Engineer: The target is a DUF4325 domain-containing protein from Paenibacillaceae, with this sequence: MVVVVQDIVQGCHTNQDGDVVYNEIYQTIIDGQTVTVSFKGVSSVTSSFLNSAFIPLLDRSDLDHVKRNLKFVDSNKSINEMIIRRFKQEEDTIRA

The starting nanobody, numbered sequentially along its chain, is: QVQLVESGGGLVQAGGSLRLSCAASGFTFSSYNMHWYRQAPGKEREWVAAIESDGSRTHYADSVKGRFTISRDNAKNTVYLQMNSLKPEDTAVYYCNVRIPTSSSTIEHYWGQGTQVTVSS

Here is the predicted structure of the unmutated complex.
Amino acid sequence: MVVVVQDIVQGCHTNQDGDVVYNEIYQTIIDGQTVTVSFKGVSSVTSSFLNSAFIPLLDRSDLDHVKRNLKFVDSNKSINEMIIRRFKQEEDTIRA
Amino acid sequence: QVQLVESGGGLVQAGGSLRLSCAASGFTFSSYNMHWYRQAPGKEREWVAAIESDGSRTHYADSVKGRFTISRDNAKNTVYLQMNSLKPEDTAVYYCNVRIPTSSSTIEHYWGQGTQVTVSS
């Protein structure tokens, strides 16, 4: 499954933006299938977007399951660093 | 002040059962999903189960599916973990957890002190 975020949201800034993405992807991830999220046309994302788009997947599965099935393409360094940092924060909080 | 207090841990023989409770206070309990995690000696804390705020959906780690049941009573501000068919591998400190968004950009984690479960062979 491939989701181009700009096909379904205008930006990646708000919790509401993230909710749209979450609702599109969550069932496929939970079913154990891979979702590829494309950031084509997106220059940046916020913590608010990430917190609603991807973090709630951890309410339905473990971190390793999410990491195996959630892929990102058409990204940039800033977006990649935000995503990596946000998941690392969750991982560190869980381990602590 | 958010508080989570686990109870119900103890020593039990393999094949036995235990029921854990987590009493919650300091937040609107019925608005948030609740989680159980566990940490075995020398291992990282791992996710066990989650229950959605209204109790309508439950989710489990593969290692506990079919043996553990998470439930909640929103009138009592309490989440439960019924653990059946216990194995020595289930020996751990069990923690109750809630994630609460405190702003659009910030999610805070809250943890209880944990309750020890020891499963003897």

Analyst: Every structure and change in binding here is computed, not measured.

Engineer: The first step edits the binder's CDR3 loop: serine 105 to glutamine and isoleucine 107 to proline. Ser105 hydrogen-bonds through its backbone to the target's Asn51, and Ile107 rests against that same residue. Does this variant outperform the starting design?

Analyst: No, it is predicted to bind far less well, and it has no reliable placement on the target. Proline restricts the backbone and may distort the loop, but the two edits can't be separated. The starting design remains the current lead.

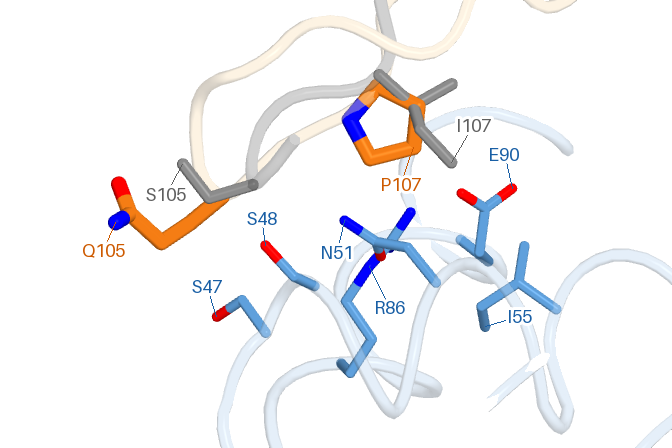
Serine 105 to glutamine and isoleucine 107 to proline near the target's Ser48, Asn51 and Ile55, with old side chains gray, new ones orange and target residues blue. Dashes in these pictures mark polar contacts in a single prediction; some don't hold up in repeat predictions, and the text doesn't count them.

Engineer: In CDR2, His59 lies against the target's Arg60. After histidine 59 to glutamine, how well does the binder bind?

Analyst: Probably much less well, with no dependable pose, so the edit is dropped. Glutamine can still hydrogen-bond, which suggests that the shape of histidine's ring matters beside the arginine.

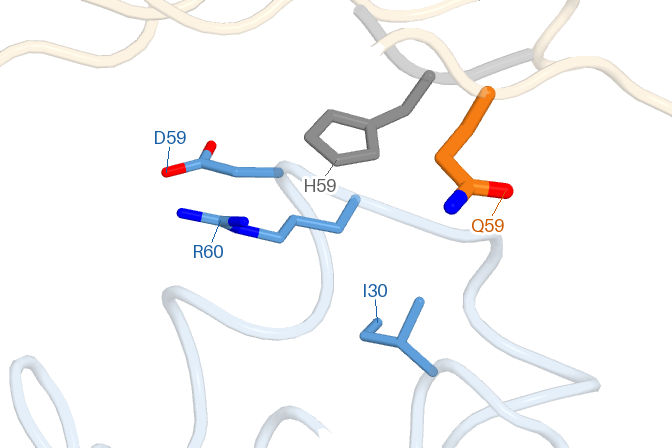
Histidine 59 to glutamine near the target's Asp59 and Arg60.

Engineer: Arg99 in CDR3 touches the target's Leu58 and forms a salt bridge with its Asp59. Could arginine 99 to tyrosine weaken the interaction?

Analyst: Yes, it likely weakens it greatly, and the binder's position becomes uncertain. Tyrosine offers surface for packing but no positive charge for Asp59, a plausible cause. Arg99 stays.

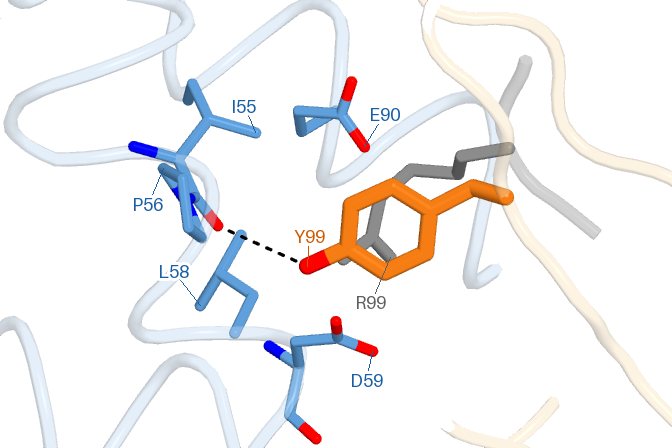
Arginine 99 to tyrosine near the target's Ile55, Leu58 and Asp59.

Engineer: Should I expect a boost from histidine 59 to arginine with serine 104 to glutamate? His59 contacts the target's Arg60, while Ser104 in CDR3 hydrogen-bonds to the target's Asn15 and Ser48 through its backbone, and to Ser48 through its side chain.

Analyst: No, expect a steep decline, with no trustworthy pose. The new arginine could repel Arg60, and glutamate may be too long to stand in for serine. Either could be responsible, and neither is kept.

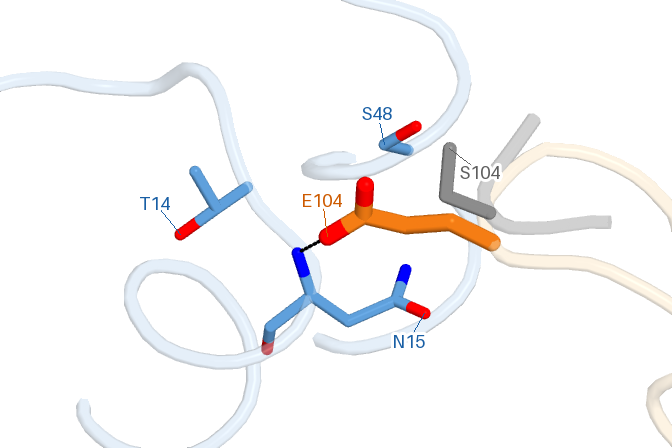
Serine 104 to glutamate near the target's Asn15 and Ser48.

Engineer: Next are asparagine 33 to leucine in CDR1 and glutamate 52 to threonine in CDR2. Asn33 touches and hydrogen-bonds to the target's Asp59, and Glu52 forms a salt bridge with its Arg60. Does this variant outperform the current lead?

Analyst: No, it is predicted to fall far short, and its binding mode is unresolved. Leucine cannot donate a side-chain hydrogen bond to Asp59, and threonine lacks glutamate's charge, though this pair doesn't show which loss matters. Both are discarded.

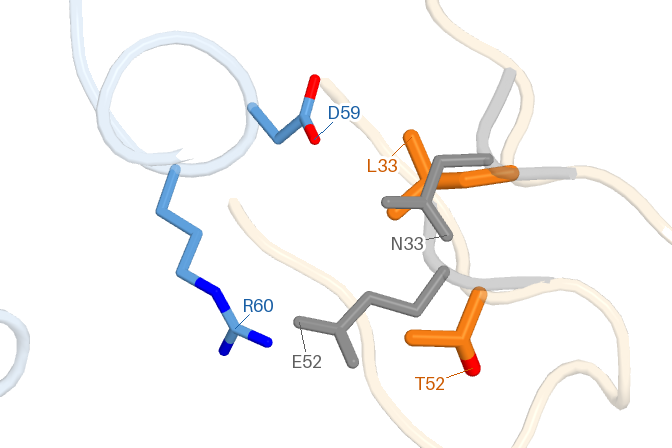
Asparagine 33 to leucine and glutamate 52 to threonine near the target's Asp59 and Arg60.

Engineer: Arg99 pairs with the target's Asp59, while Thr106 in CDR3 only grazes the target's Asn51. After arginine 99 to glutamine and threonine 106 to isoleucine, how well does it bind?

Analyst: Probably far less well, with no clear docking position. Glutamine, like tyrosine, removes the charge at 99, which again suggests that the salt bridge matters, although the isoleucine may contribute. The current lead stands.

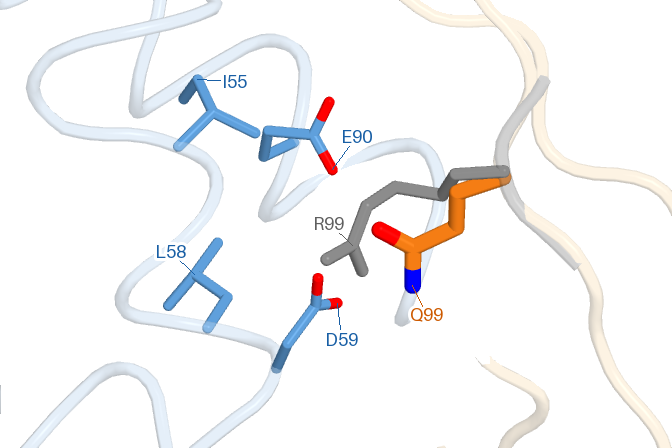
Arginine 99 to glutamine, overlaid on the earlier design's pose, near the target's Leu58 and Asp59.

Engineer: His109 in CDR3 hydrogen-bonds to the target's Glu90 and sits against both Glu90 and Thr93. Could histidine 109 to phenylalanine weaken the interaction?

Analyst: Yes, a large loss is likely, and no convincing complex emerges. Phenylalanine keeps a flat ring but lacks the nitrogens, so the hydrogen bond to Glu90 appears important. His109 stays.

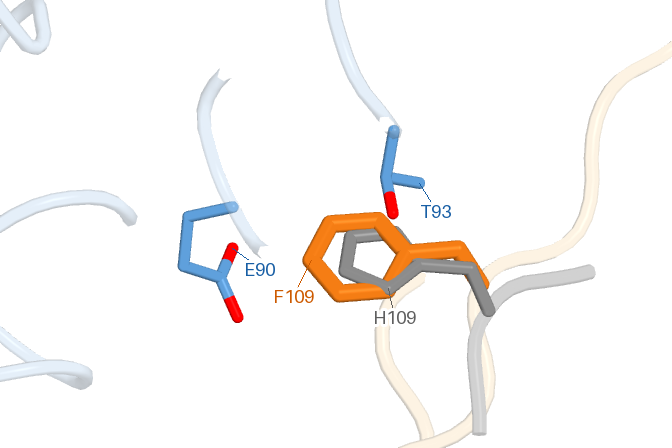
Histidine 109 to phenylalanine near the target's Glu90 and Thr93.

Engineer: Should I expect glutamate 52 to aspartate with serine 104 to tyrosine to boost binding? Glu52 pairs with the target's Arg60, and Ser104 bonds to its Asn15 and Ser48.

Analyst: No, expect a decline, so neither is kept. Asp52 retains the salt bridge, and Tyr104 retains the backbone hydrogen bonds but loses the side-chain bond to Ser48. Elsewhere, the binder's Asn33 stops packing against Asp59, and its framework Arg45 loses a hydrogen bond to the backbone of the target's Ile94. The pair may shift the whole binder slightly.

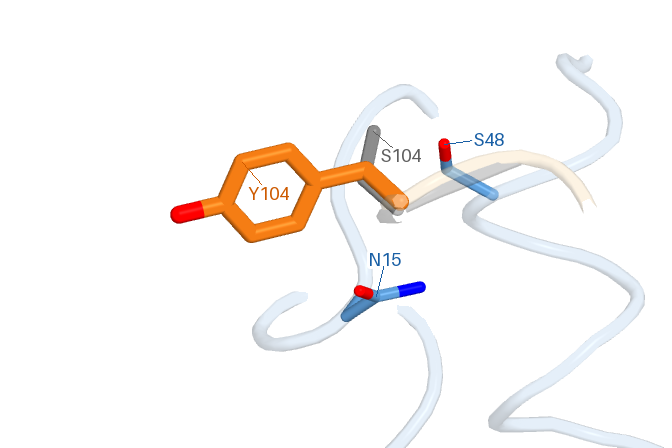
Serine 104 to tyrosine near the target's Asn15 and Ser48.

Engineer: Now take isoleucine 107 to valine with histidine 109 to phenylalanine. Ile107 touches the target's Asn51, and His109 meets its Glu90 and Thr93. Does this variant outperform the current lead?

Analyst: No, predicted binding is much poorer and the pose is unreliable, so both are dropped. Phe109 alone already does this, so we learn only that the smaller valine doesn't rescue it.

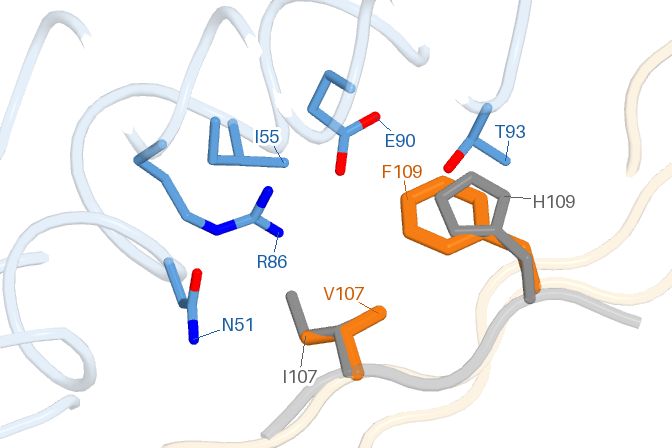
Histidine 109 to phenylalanine and isoleucine 107 to valine near the target's Asn51, Glu90 and Thr93.

Engineer: In CDR3, Thr102 has no consistent contact with the target, and Ile107 leans on the target's Asn51. After threonine 102 to valine and isoleucine 107 to histidine, how well does it bind?

Analyst: Probably better than before, and this becomes the current lead. His107 reaches the target's Ile55 as well as Asn51, and the binder's Arg99 now packs against Ile55 too. A polar ring plausibly suits a patch combining an amide with a hydrophobic side chain. Val102 still makes no lasting contact, but it could influence the loop, so the credit belongs to the pair.

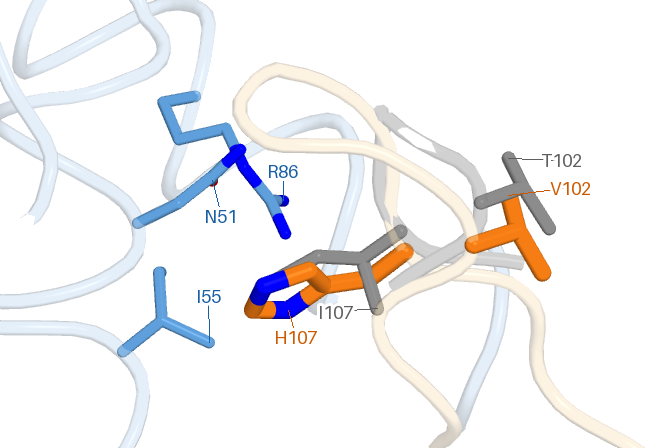
Isoleucine 107 to histidine and threonine 102 to valine, with the target's Asn51, Ile55 and Arg86.

Engineer: Could threonine 106 to arginine with histidine 107 to serine weaken the interaction? Thr106 brushes the target's Asn51, and His107 covers its Asn51 and Ile55.

Analyst: Yes, it likely weakens it severely, leaving the pose in doubt. Serine is probably too small to cover that patch, and the bulky, charged arginine may add trouble of its own. Neither is carried forward.

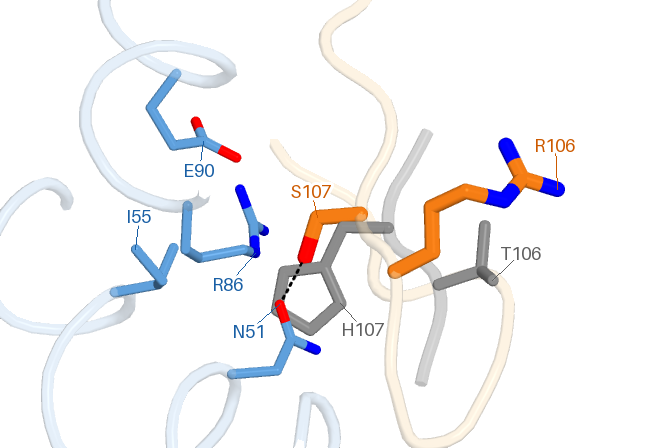
Histidine 107 to serine and threonine 106 to arginine near the target's Asn51, Ile55 and Arg86.

Engineer: Glu52 forms a salt bridge with the target's Arg60, and Ser105's backbone bonds to the target's Asn51. Should I expect glutamate 52 to leucine with serine 105 to aspartate to boost binding?

Analyst: Yes, a boost is likely, and both join the current lead. Leu52 only skims the target's Asp59 and Arg60, while Asp105 keeps the backbone bond. The contacts don't explain the gain, but the salt bridge at 52 is evidently dispensable here. That makes Leu33 the likelier culprit in the earlier pairing with Thr52.

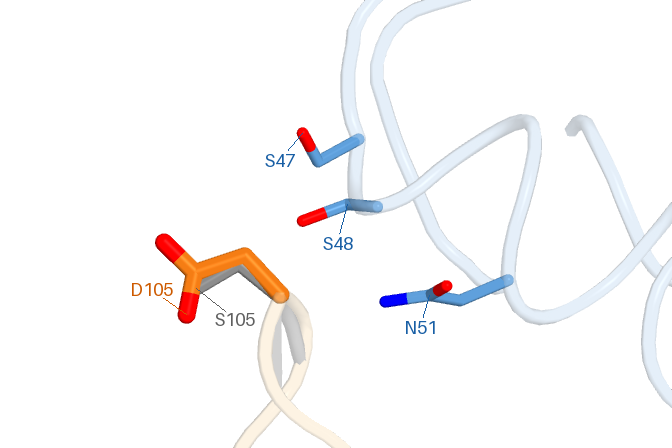
Serine 105 to aspartate near the target's Ser47, Ser48 and Asn51.

Engineer: Arg57 in CDR2 sits close to the target's Arg60. Does the arginine 57 to threonine variant outperform the current lead?

Analyst: Yes, it is predicted to outperform it and takes its place. Thr57 makes only glancing contact with Arg60, so the benefit probably comes from removing repulsion between positive charges.

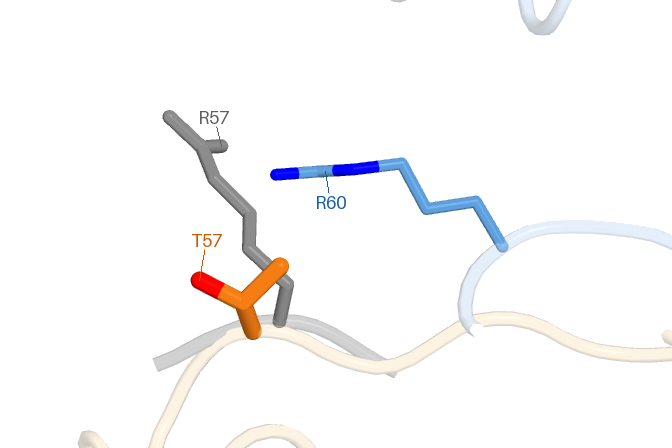
Arginine 57 to threonine near the target's Arg60.

Engineer: In the current lead, His59 both touches and hydrogen-bonds to the target's Arg60, and Ser104 still bonds to its Asn15 and Ser48. After histidine 59 to tyrosine and serine 104 to leucine, how well does it bind?

Analyst: Probably much less well, with no credible pose, so both are set aside. Tyrosine's larger ring may not fit where histidine does, and leucine has no hydroxyl for Ser48. Their separate effects are unknown.

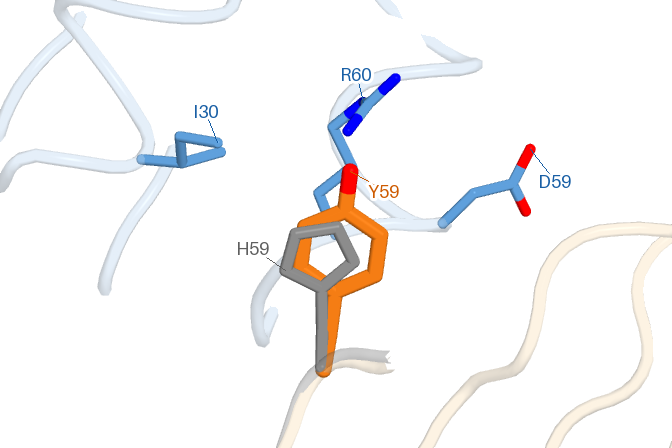
Histidine 59 to tyrosine, overlaid on the earlier design's pose, near the target's Asp59 and Arg60.

Engineer: Ala50 in CDR2 just reaches the target's Asp59. Could alanine 50 to valine weaken the interaction?

Analyst: Yes, it likely does, so Ala50 stays. Val50 packs against Asp59, but added contact need not help. Its hydrophobic bulk may crowd a carboxylate that the binder's Asn33, His35 and Arg99 already engage.

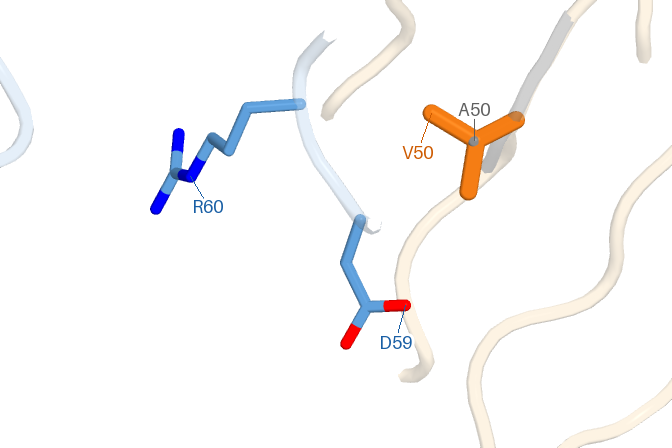
Alanine 50 to valine near the target's Asp59 and Arg60.

Engineer: At that same spot on the edge of the target's Asp59, should I expect alanine 50 to proline to boost binding?

Analyst: No, expect a large decline, and alanine stays. Pro50 presses on Asp59 and Arg60, and the binder's Thr58 gains a hydrogen bond to Arg60's backbone. However, the binder's His59 loses its hold on Arg60, and its Arg45 loses the bond to the target's Ile94. Extra bulk again seems unwelcome, and proline may also distort the strand.

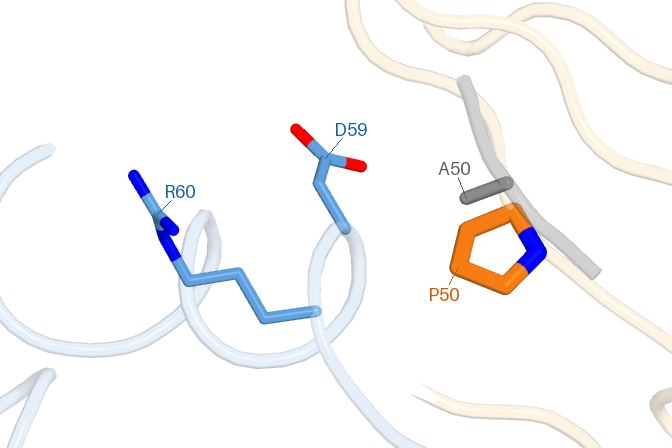
Alanine 50 to proline near the target's Asp59 and Arg60.

Engineer: Next come asparagine 33 to phenylalanine and aspartate 105 to asparagine. Asn33 hydrogen-bonds to the target's Asp59, and Asp105's backbone to its Asn51. Does this variant outperform the current lead?

Analyst: No, it is predicted to do far worse, without a well-defined pose, and both are dropped. Phenylalanine, like leucine, cannot replace Asn33's hydrogen bond, though losing the charge at 105 may also matter.

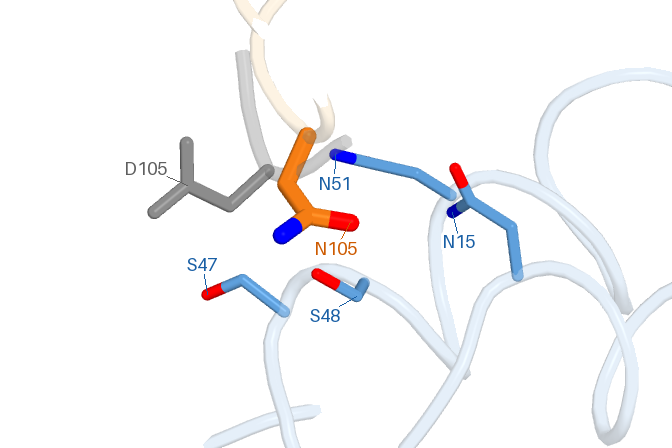
Aspartate 105 to asparagine, overlaid on the earlier design's pose, near the target's Ser47, Ser48 and Asn51.

Engineer: Which design is best overall?

Analyst: The one carrying Leu52, Thr57, Val102, Asp105 and His107. It is predicted to bind far better than the start, with a confidently modelled interface. Its sequence is: QVQLVESGGGLVQAGGSLRLSCAASGFTFSSYNMHWYRQAPGKEREWVAAILSDGSTTHYADSVKGRFTISRDNAKNTVYLQMNSLKPEDTAVYYCNVRIPVSSDTHEHYWGQGTQVTVSS

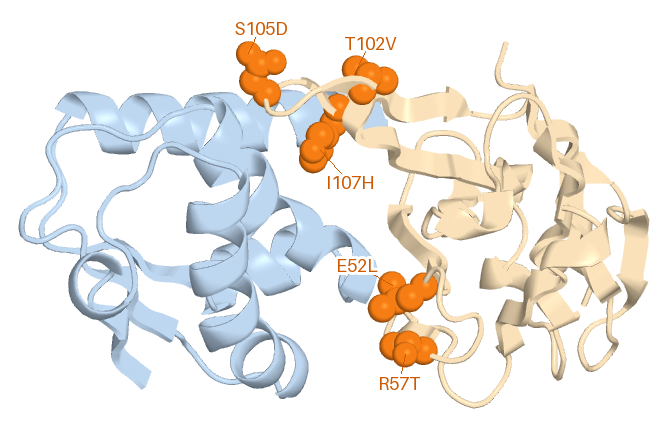
The whole final complex, with the target pale blue, the binder pale orange and side chains that differ from the start as orange spheres.

Engineer: What does this target want from a binder?

Analyst: The predictions favor surrounding the target's Asp59 with hydrogen-bond donors, the binder's Asn33 and His35, and a positive charge, Arg99, with a small alanine at 50. Beside the target's Arg60, they favor histidine at 59 and a short, neutral residue at 57, while position 52 need not be acidic.

In CDR3, they favor Ser104's hydroxyl for the target's Ser48, backbone bonds from 104 and 105 to its Asn15, Ser48 and Asn51, and His109 for its Glu90. His107, covering the target's Asn51 and Ile55, is favored along with Val102, and Asp105 along with Leu52.

The framework contributes too, though no step tests it. The binder's Tyr37, Arg45 and Trp111 meet the target's Ile94, Glu44 pairs with its Arg95, and Trp47 lies along its Arg60, Ser61 and Asp62.

The predictions argue against positive charge near Arg60, extra bulk at 50, and replacing the polar partners of Asp59 and Glu90 with hydrophobic side chains. Larger residues at 104, and proline or serine at 107, also look unfavorable, though each appears only alongside another edit.